Notebook: nanobody variants against a universal stress protein

Target, a universal stress protein from Lentibacillus: MFCEKMVFAYDGSDVAKKALEKTVAIAKTNASIQIDVLFASELPQTPYVIEDVFEDMQQSMHEHGDAILTETKEKLSSLPNHIDYYAVEGRAPQTILQHAADQACDLIVIGNRGLTGIKEFLGSVSHYVVHHSQVPVLVVR
Starting design, a nanobody numbered sequentially along its chain: EVQLVESGGGLVQTGDSLRLSCAASGSPLSDLDAAWFRQAPGKQRELVARVKVDGIRWYADFAKVRFTISRDTAKQTVYLQMSSLRPEDTAVYYCAVTKDKKSYWGQGTQVTVSS

This is the structural model for those sequences.
Amino acid sequence: MFCEKMVFAYDGSDVAKKALEKTVAIAKTNASIQIDVLFASELPQTPYVIEDVFEDMQQSMHEHGDAILTETKEKLSSLPNHIDYYAVEGRAPQTILQHAADQACDLIVIGNRGLTGIKEFLGSVSHYVVHHSQVPVLVVR
Amino acid sequence: EVQLVESGGGLVQTGDSLRLSCAASGSPLSDLDAAWFRQAPGKQRELVARVKVDGIRWYADFAKVRFTISRDTAKQTVYLQMSSLRPEDTAVYYCAVTKDKKSYWGQGTQVTVSS
């Protein structure tokens, strides 16, 4: 078995869609593999944002994340695997690592976003996750 | 008319676990988005967790590791399992549901975490 449980972090981008394809390929190797699909997005943490504006931003983020995860559910509907869907208000790299630990995931699957500064091959999220992960990380381009 | 009754709050010590319950009546829970919010003294009410009709679960960052939202549609009950409680979790916890873009709220249950 390639893994027992994986977390796939998805933001709807084209790179993340390629990572989704790899997640499907892994899932097809064994119906017993469990999959967590994770959307993470951060809201401003400043006291200067008034309550009405904050609530509108939260609602917009939830609608966006819901749309992404609903589309993903449709794409994964033919798999026999057990799949759970999570959305978290939080910083993506910390959320991904924390989810993997909390849910005992033994594989993290993420898309590449490009590197800051020199080349755009590995984004800040994937860079942080690779550096701090206690489990294998599959970074898909 | 949807009605919600929270229970399970109380005084606990740092590190304890606590399970909050929210009994829903007036509409099938399977048709409702359900959520827990909390409000500490002097702070704004904040989302703790939400479970959508389609099963998508939302968590605030502070809650993702330590708290789990679930529901039992047969018992018409929404749960919040809280573990590793800290003094900063001290708040009134509110159950809420949404039907047709209208929100219904319980009266809240107090959770107090002592150091």

The structures here are predicted, and every verdict on binding comes from scoring those predictions, not from a measurement.

1. The starting design is the current lead. The first mutant is Lys52Asp + Ile56Val, both in the binder's second CDR loop (CDR2). In the lead, Lys52 forms a salt bridge with the target's Asp66, and Ile56 packs against the target's Leu69. The mutant is far inferior by the score, so the lead stays as it is. The prediction no longer settles on one way of docking, so there are no new contacts to read. A likely factor is charge: Asp52 would place a negative group near the negative Asp66, though the pair of swaps does not separate its effect from that of Val56.

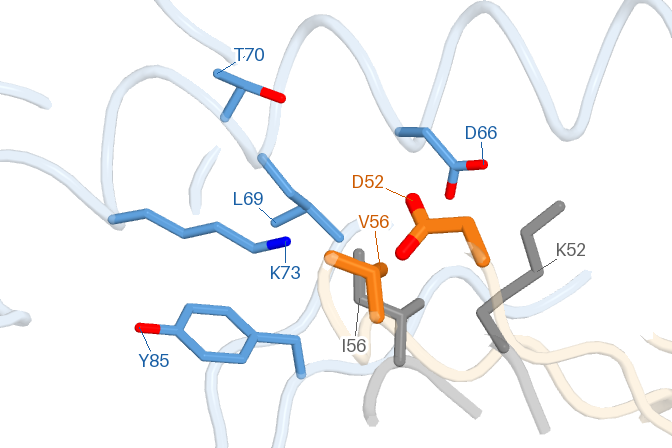
Close-up of Lys52Asp and Ile56Val, with old side chains in gray, new ones in orange and the target's Asp66, Leu69, Thr70, Lys73 and Tyr85 in blue. Only one of the repeated predictions is pictured each time, with dashes for its possible hydrogen bonds; only those that persist from model to model count as bonds in the text.

2. Gly55Thr + Tyr59Arg is made on the same lead, again in CDR2. Gly55 has no steady contact with the target. Tyr59 pairs backbone to backbone with the target's Ala87 and Glu89, along a strand. Predicted binding is much weaker, and the lead is kept. The docking is again unresolved. Arg59 replaces an aromatic ring with a flexible charged chain, which may suit this strand edge poorly, but Thr55 could share the blame.

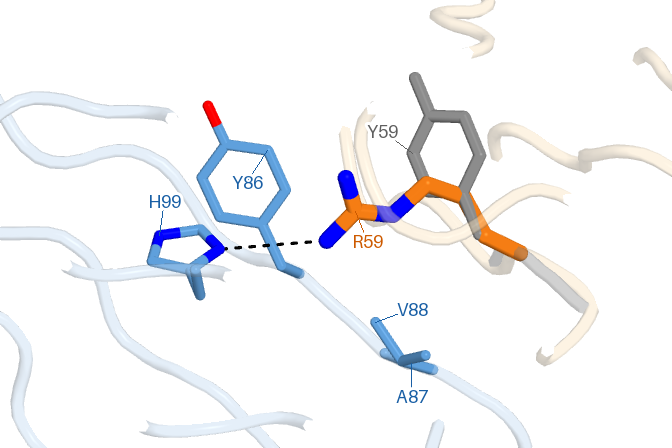
Close-up of Tyr59Arg beside the target's Tyr86, Ala87, Val88 and His99.

3. Tyr59Trp is a single swap at that same strand-pairing position. The old Tyr59 offers its backbone to the target's Ala87 and Glu89. The mutant outperforms the lead in silico and becomes the current lead, carrying Trp59 forward. Both backbone pairings survive, and the new side chain also packs on the target's Tyr86. The larger aromatic surface of Trp probably accounts for that added contact.

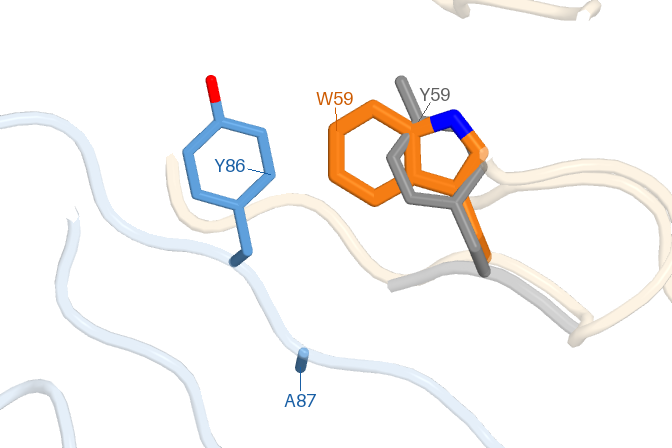
Close-up of Tyr59Trp beside the target's Tyr86 and Ala87.

4. Arg50Pro + Asp54Glu changes two CDR2 residues of the new lead. Arg50 hydrogen-bonds to the target's His62 and forms a salt bridge with its Asp66. Asp54 hydrogen-bonds to the target's Thr70, and its backbone does so to Lys73. The mutant comes out far behind in the prediction and is dropped. No dependable docking emerges. Pro50 cannot supply the positive charge that Arg50 holds out to Asp66, a plausible cause, while the part played by Glu54 stays unknown.

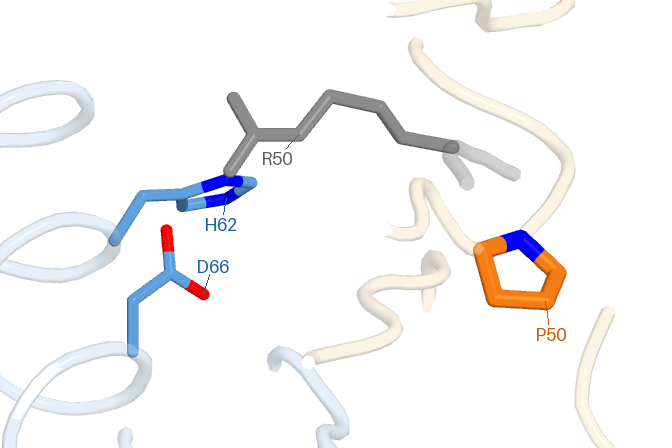
Close-up of Arg50Pro, the variant laid onto the earlier design's pose, with the target's His62 and Asp66.

5. Arg50Tyr + Arg57Met returns to Arg50, with its bonds to the target's His62 and Asp66, and adds Arg57, whose backbone pairs with the target's Ala87. The mutant is expected to reduce affinity sharply, and the lead does not change. Its placement on the target is too uncertain to list contacts. Tyr50 is large and can hydrogen-bond, but it lacks the positive charge, which may again be what is missed. Met57 is not tested apart from it.

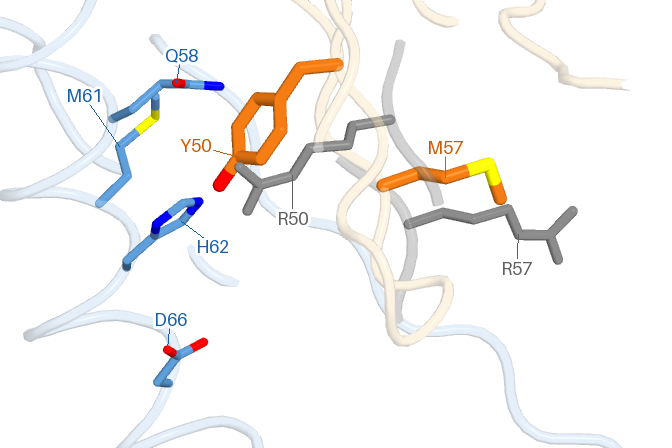
Close-up of Arg50Tyr and Arg57Met beside the target's Gln58, Met61, His62 and Asp66.

6. Lys52Pro + Asp54Trp + Trp58Lys alters three CDR2 residues. Lys52 has its salt bridge to the target's Asp66, and Asp54 its bonds to Thr70 and Lys73. Trp58 packs broadly over the target's Phe39, Met61, His62, Gly65, Ala87, Val88 and Glu89, and hydrogen-bonds to Asp66. The mutant underperforms badly in silico, so all three swaps are discarded. The docked position is lost to view. Lys58 cannot replace the broad aromatic surface of Trp58, a probable contributor, but three swaps at once allow no firm assignment.

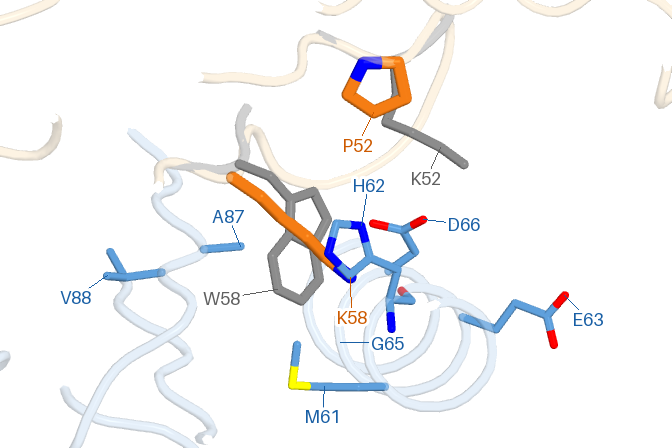
Close-up of Trp58Lys and Lys52Pro, the variant laid onto the earlier design's pose, with the target's Met61, His62, Glu63, Gly65, Asp66, Ala87 and Val88.

7. Ile56Leu + Arg57Glu + Trp58Arg covers three neighbors in CDR2: Ile56, packed on the target's Leu69; Arg57, paired through its backbone with Ala87; and Trp58, with its wide packing and its bond to Asp66. Predicted binding is far weaker, and the lead stands. Nothing reliable can be said about the mutant's contacts. As with Lys58, a charged, non-aromatic side chain at 58 may leave the greasy part of this surface poorly covered. Leu56 and Glu57 remain possible contributors.

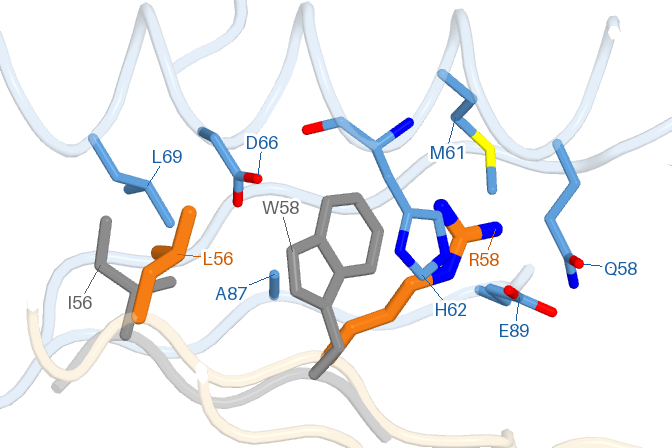
Close-up of Trp58Arg and Ile56Leu, the variant laid onto the earlier design's pose, with the target's Gln58, Met61, His62, Asp66, Leu69, Ala87 and Glu89.

8. Ile56Tyr + Arg57Tyr puts two aromatic residues side by side in CDR2, replacing the Ile56 that rests on the target's Leu69 and the Arg57 that backbone-pairs with Ala87. By the score the mutant is greatly inferior, and neither Tyr is carried forward. The model does not commit to a docked arrangement. The contacts therefore cannot show whether one Tyr or both cause the drop.

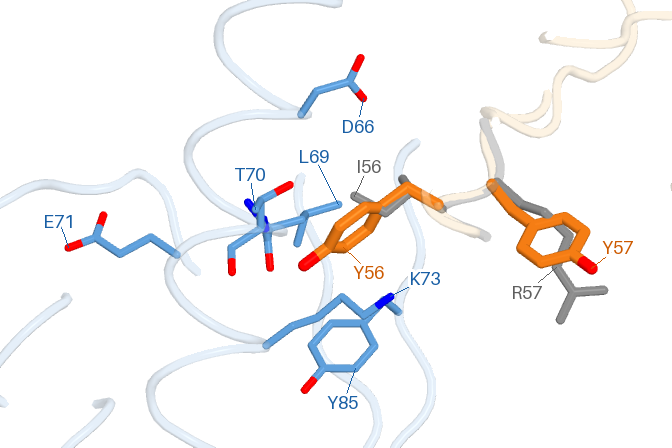
Close-up of Ile56Tyr and Arg57Tyr, the variant laid onto the earlier design's pose, with the target's Asp66, Leu69, Thr70, Glu71, Lys73 and Tyr85.

9. Ile56Val tests this swap alone, on the lead that carries Trp59. Ile56 packs on the target's Leu69. The mutant is expected to reduce affinity, a plain loss but not a collapse, and Ile56 is retained. The docking holds this time, but Val56 makes only glancing contact with the target's Leu69 and Lys73. Val is one carbon smaller than Ile, which probably explains the thinner packing.

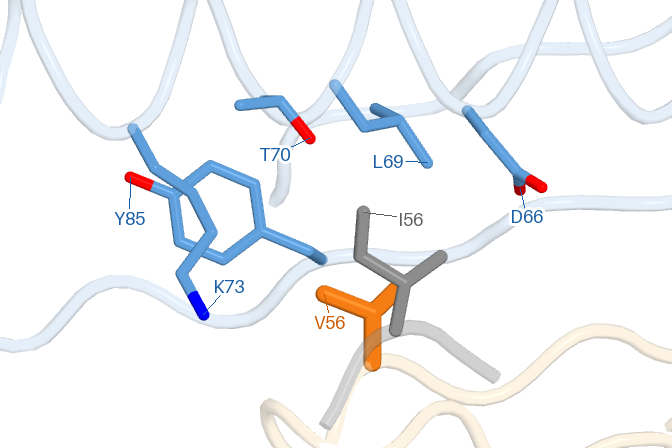
Close-up of Ile56Val beside the target's Asp66, Leu69, Thr70, Lys73 and Tyr85.

10. Lys52Arg + Arg57Gly keeps a positive charge at 52, where Lys52 pairs with the target's Asp66, and removes the side chain at 57, where the backbone pairs with Ala87. The mutant comes out behind in the prediction, by a plain margin, so the lead is unchanged. Arg52 keeps the salt bridge and Gly57 keeps the backbone pairing. Elsewhere, Trp59 loses its packing on the target's Tyr86. That loss may matter, but the contacts do not show which swap is responsible.

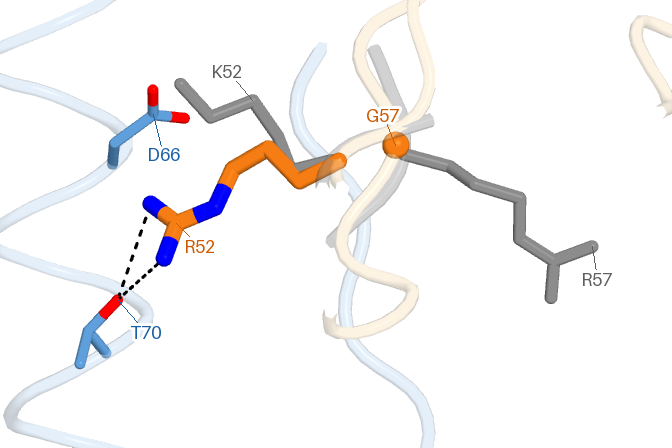
Close-up of Lys52Arg and Arg57Gly beside the target's Asp66 and Thr70.

11. Arg50Thr isolates position 50. The Arg there hydrogen-bonds to the target's His62 and makes a salt bridge with Asp66. The mutant is far inferior by the score, and Arg50 stays. No trustworthy docking is predicted. Thr50 is short and uncharged, so it cannot form the salt bridge to Asp66. With this swap on its own, the predicted loss belongs to position 50.

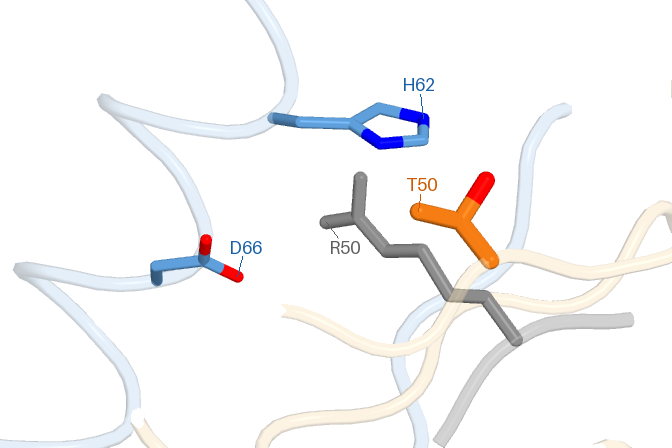
Close-up of Arg50Thr beside the target's His62 and Asp66.

12. Lys52Tyr isolates position 52, where Lys52 packs on the target's Asp66 and forms a salt bridge with it. Predicted binding is much weaker, and the lead keeps Lys52. The pose is again undefined. Tyr adds an aromatic ring but no positive charge, so the missing partner for Asp66 is the simplest explanation.

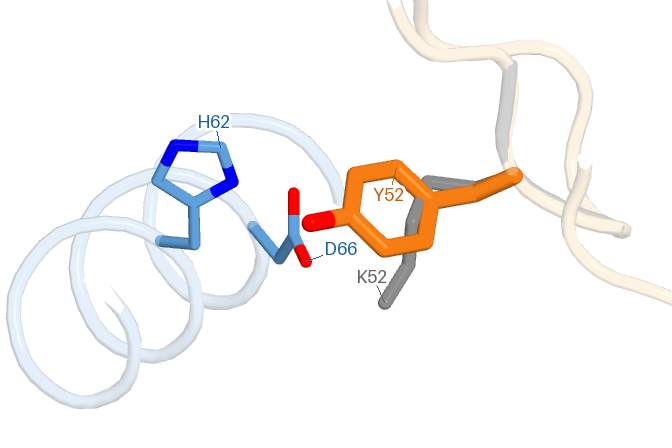
Close-up of Lys52Tyr, the variant laid onto the earlier design's pose, with the target's His62 and Asp66.

13. Asp54His + Ile56Phe changes two CDR2 positions. Asp54 bonds to the target's Thr70 and, through its backbone, to Lys73, while Ile56 packs on Leu69. The mutant far outperforms the lead in silico and replaces it, so His54 and Phe56 are carried forward. Phe56 now packs on the target's Asp66, Leu69, Thr70 and Tyr85, and its backbone hydrogen-bonds to Asp66. His54 only grazes Asp66. The larger aromatic side chain at 56 plausibly accounts for the wider packing, but the two swaps are not separated.

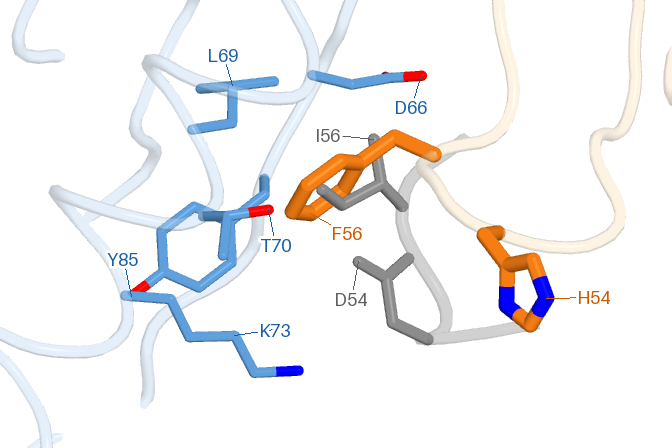
Close-up of Ile56Phe and Asp54His beside the target's Asp66, Leu69, Thr70, Lys73 and Tyr85.

14. Ala34Val + Lys52Arg + Arg57Thr builds on that lead. Ala34, in the first CDR, has no steady contact with the target. Lys52 holds its salt bridge to Asp66, and Arg57 now lies only at the edge of Ala87. The mutant is superior by the score, and all three swaps join the current lead. Arg52 packs on the target's His62, Glu63 and Asp66 and forms salt bridges with both acids. Val34 still touches nothing steadily, and Thr57 remains marginal. Arg's longer, positively charged side chain fits the added contacts, though the gain belongs to the trio.

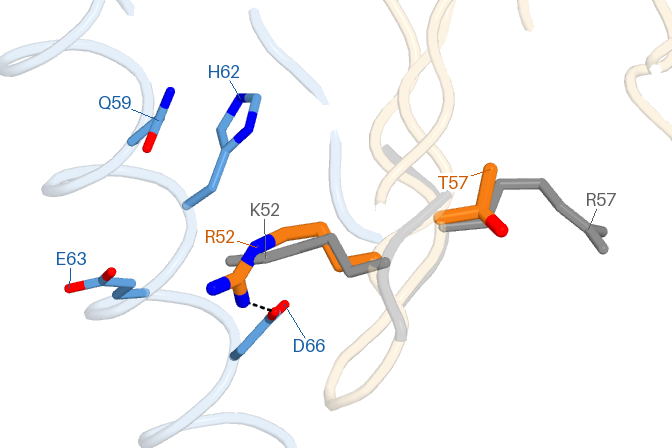
Close-up of Lys52Arg and Arg57Thr beside the target's Gln59, His62, Glu63 and Asp66.

15. Phe56Ile + Trp59Tyr + Ser103Thr restores two earlier CDR2 residues and adds a swap in the third CDR. Phe56 has its broad packing and backbone bond to Asp66, Trp59 pairs with Ala87 and Glu89, and Ser103 lightly meets the target's Glu55 and Gln59. The mutant falls far behind in the prediction, so the lead keeps Phe56, Trp59 and Ser103. Here the docking stays readable. Ile56 packs only on the target's Leu69 and Ala87, while positions 59 and 103 keep their listed contacts. The smaller side chain at 56 likely explains the reduced packing there.

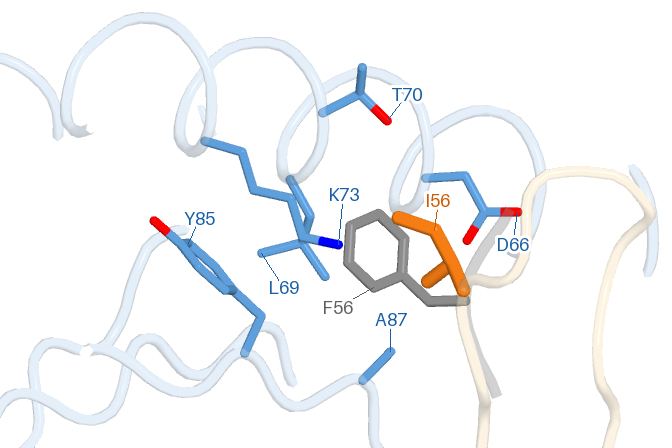
Close-up of Phe56Ile beside the target's Asp66, Leu69, Thr70, Lys73, Tyr85 and Ala87.

16. Phe56Ile + Trp59Tyr repeats the two CDR2 swaps with Ser103 left in place. The old contacts are those just described: Phe56 on Asp66, Leu69, Thr70 and Tyr85, and Trp59 paired with Ala87 and Glu89. Affinity is again expected to fall greatly, and the lead survives. Ile56 reaches only Leu69 and Ala87, and Tyr59 keeps both backbone pairings. Thr103 is therefore not needed for a large predicted loss. The narrower packing at 56 is a likely part of it, but the contacts do not reveal Tyr59's share.

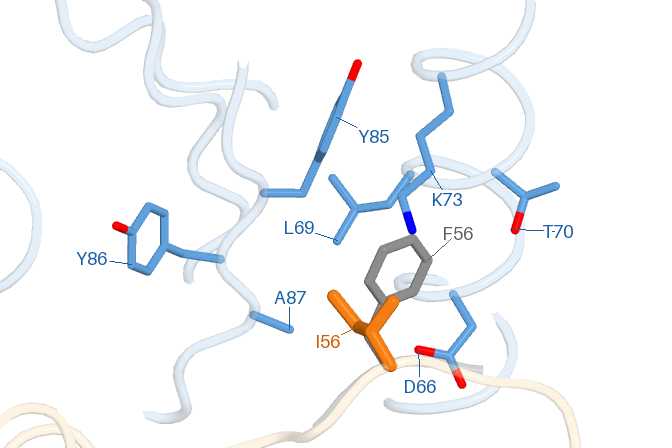
Close-up of Phe56Ile beside the target's Asp66, Leu69, Thr70, Lys73, Tyr85, Tyr86 and Ala87.

The overall best is the mutant from trial 14, predicted to bind far more strongly than the starting design. It carries Ala34Val, Lys52Arg, Asp54His, Ile56Phe, Arg57Thr and Tyr59Trp: EVQLVESGGGLVQTGDSLRLSCAASGSPLSDLDVAWFRQAPGKQRELVARVRVHGFTWWADFAKVRFTISRDTAKQTVYLQMSSLRPEDTAVYYCAVTKDKKSYWGQGTQVTVSS

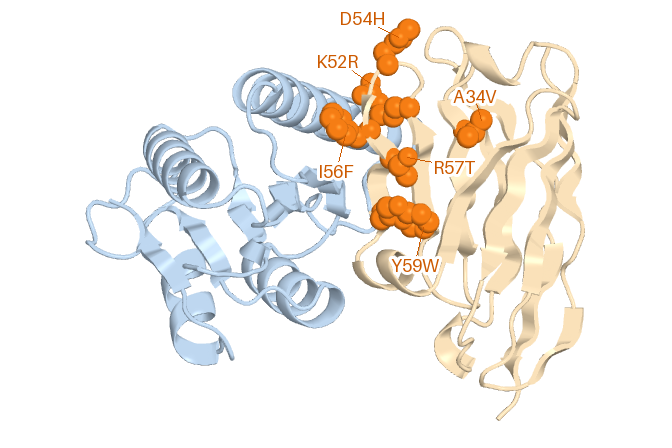
The whole final complex, with the target in pale blue, the binder in pale orange and the side chains that differ from the start as orange spheres.

What this target wants from a binder, as far as the predictions go, is a CDR2 that combines positive charge with aromatic bulk. Positions 50 and 52 face an acidic patch around the target's Asp66. The predictions favor keeping Arg at 50, where Thr alone is enough for a large loss, and Lys or Arg at 52, where Tyr alone does the same. Uncharged or acidic residues are best avoided at both.

Position 58 favors Trp, which covers a mostly nonpolar surface and also bonds to Asp66. Lys and Arg both appear there only in failing combinations, so the warning against them is sensible but not isolated. Position 59 favors Trp over Tyr, as the single swap shows, while its backbone pairs with the target's Ala87 and Glu89.

Position 56 needs a side chain that fills the space near Leu69 and Tyr85. Val alone is predicted to be worse than Ile, and Phe appears in the strongest designs, though never tested alone. Tyr failed there only alongside another swap, so aromatic character by itself is no guarantee. The separate effects of His54, Thr57 and Val34 remain open.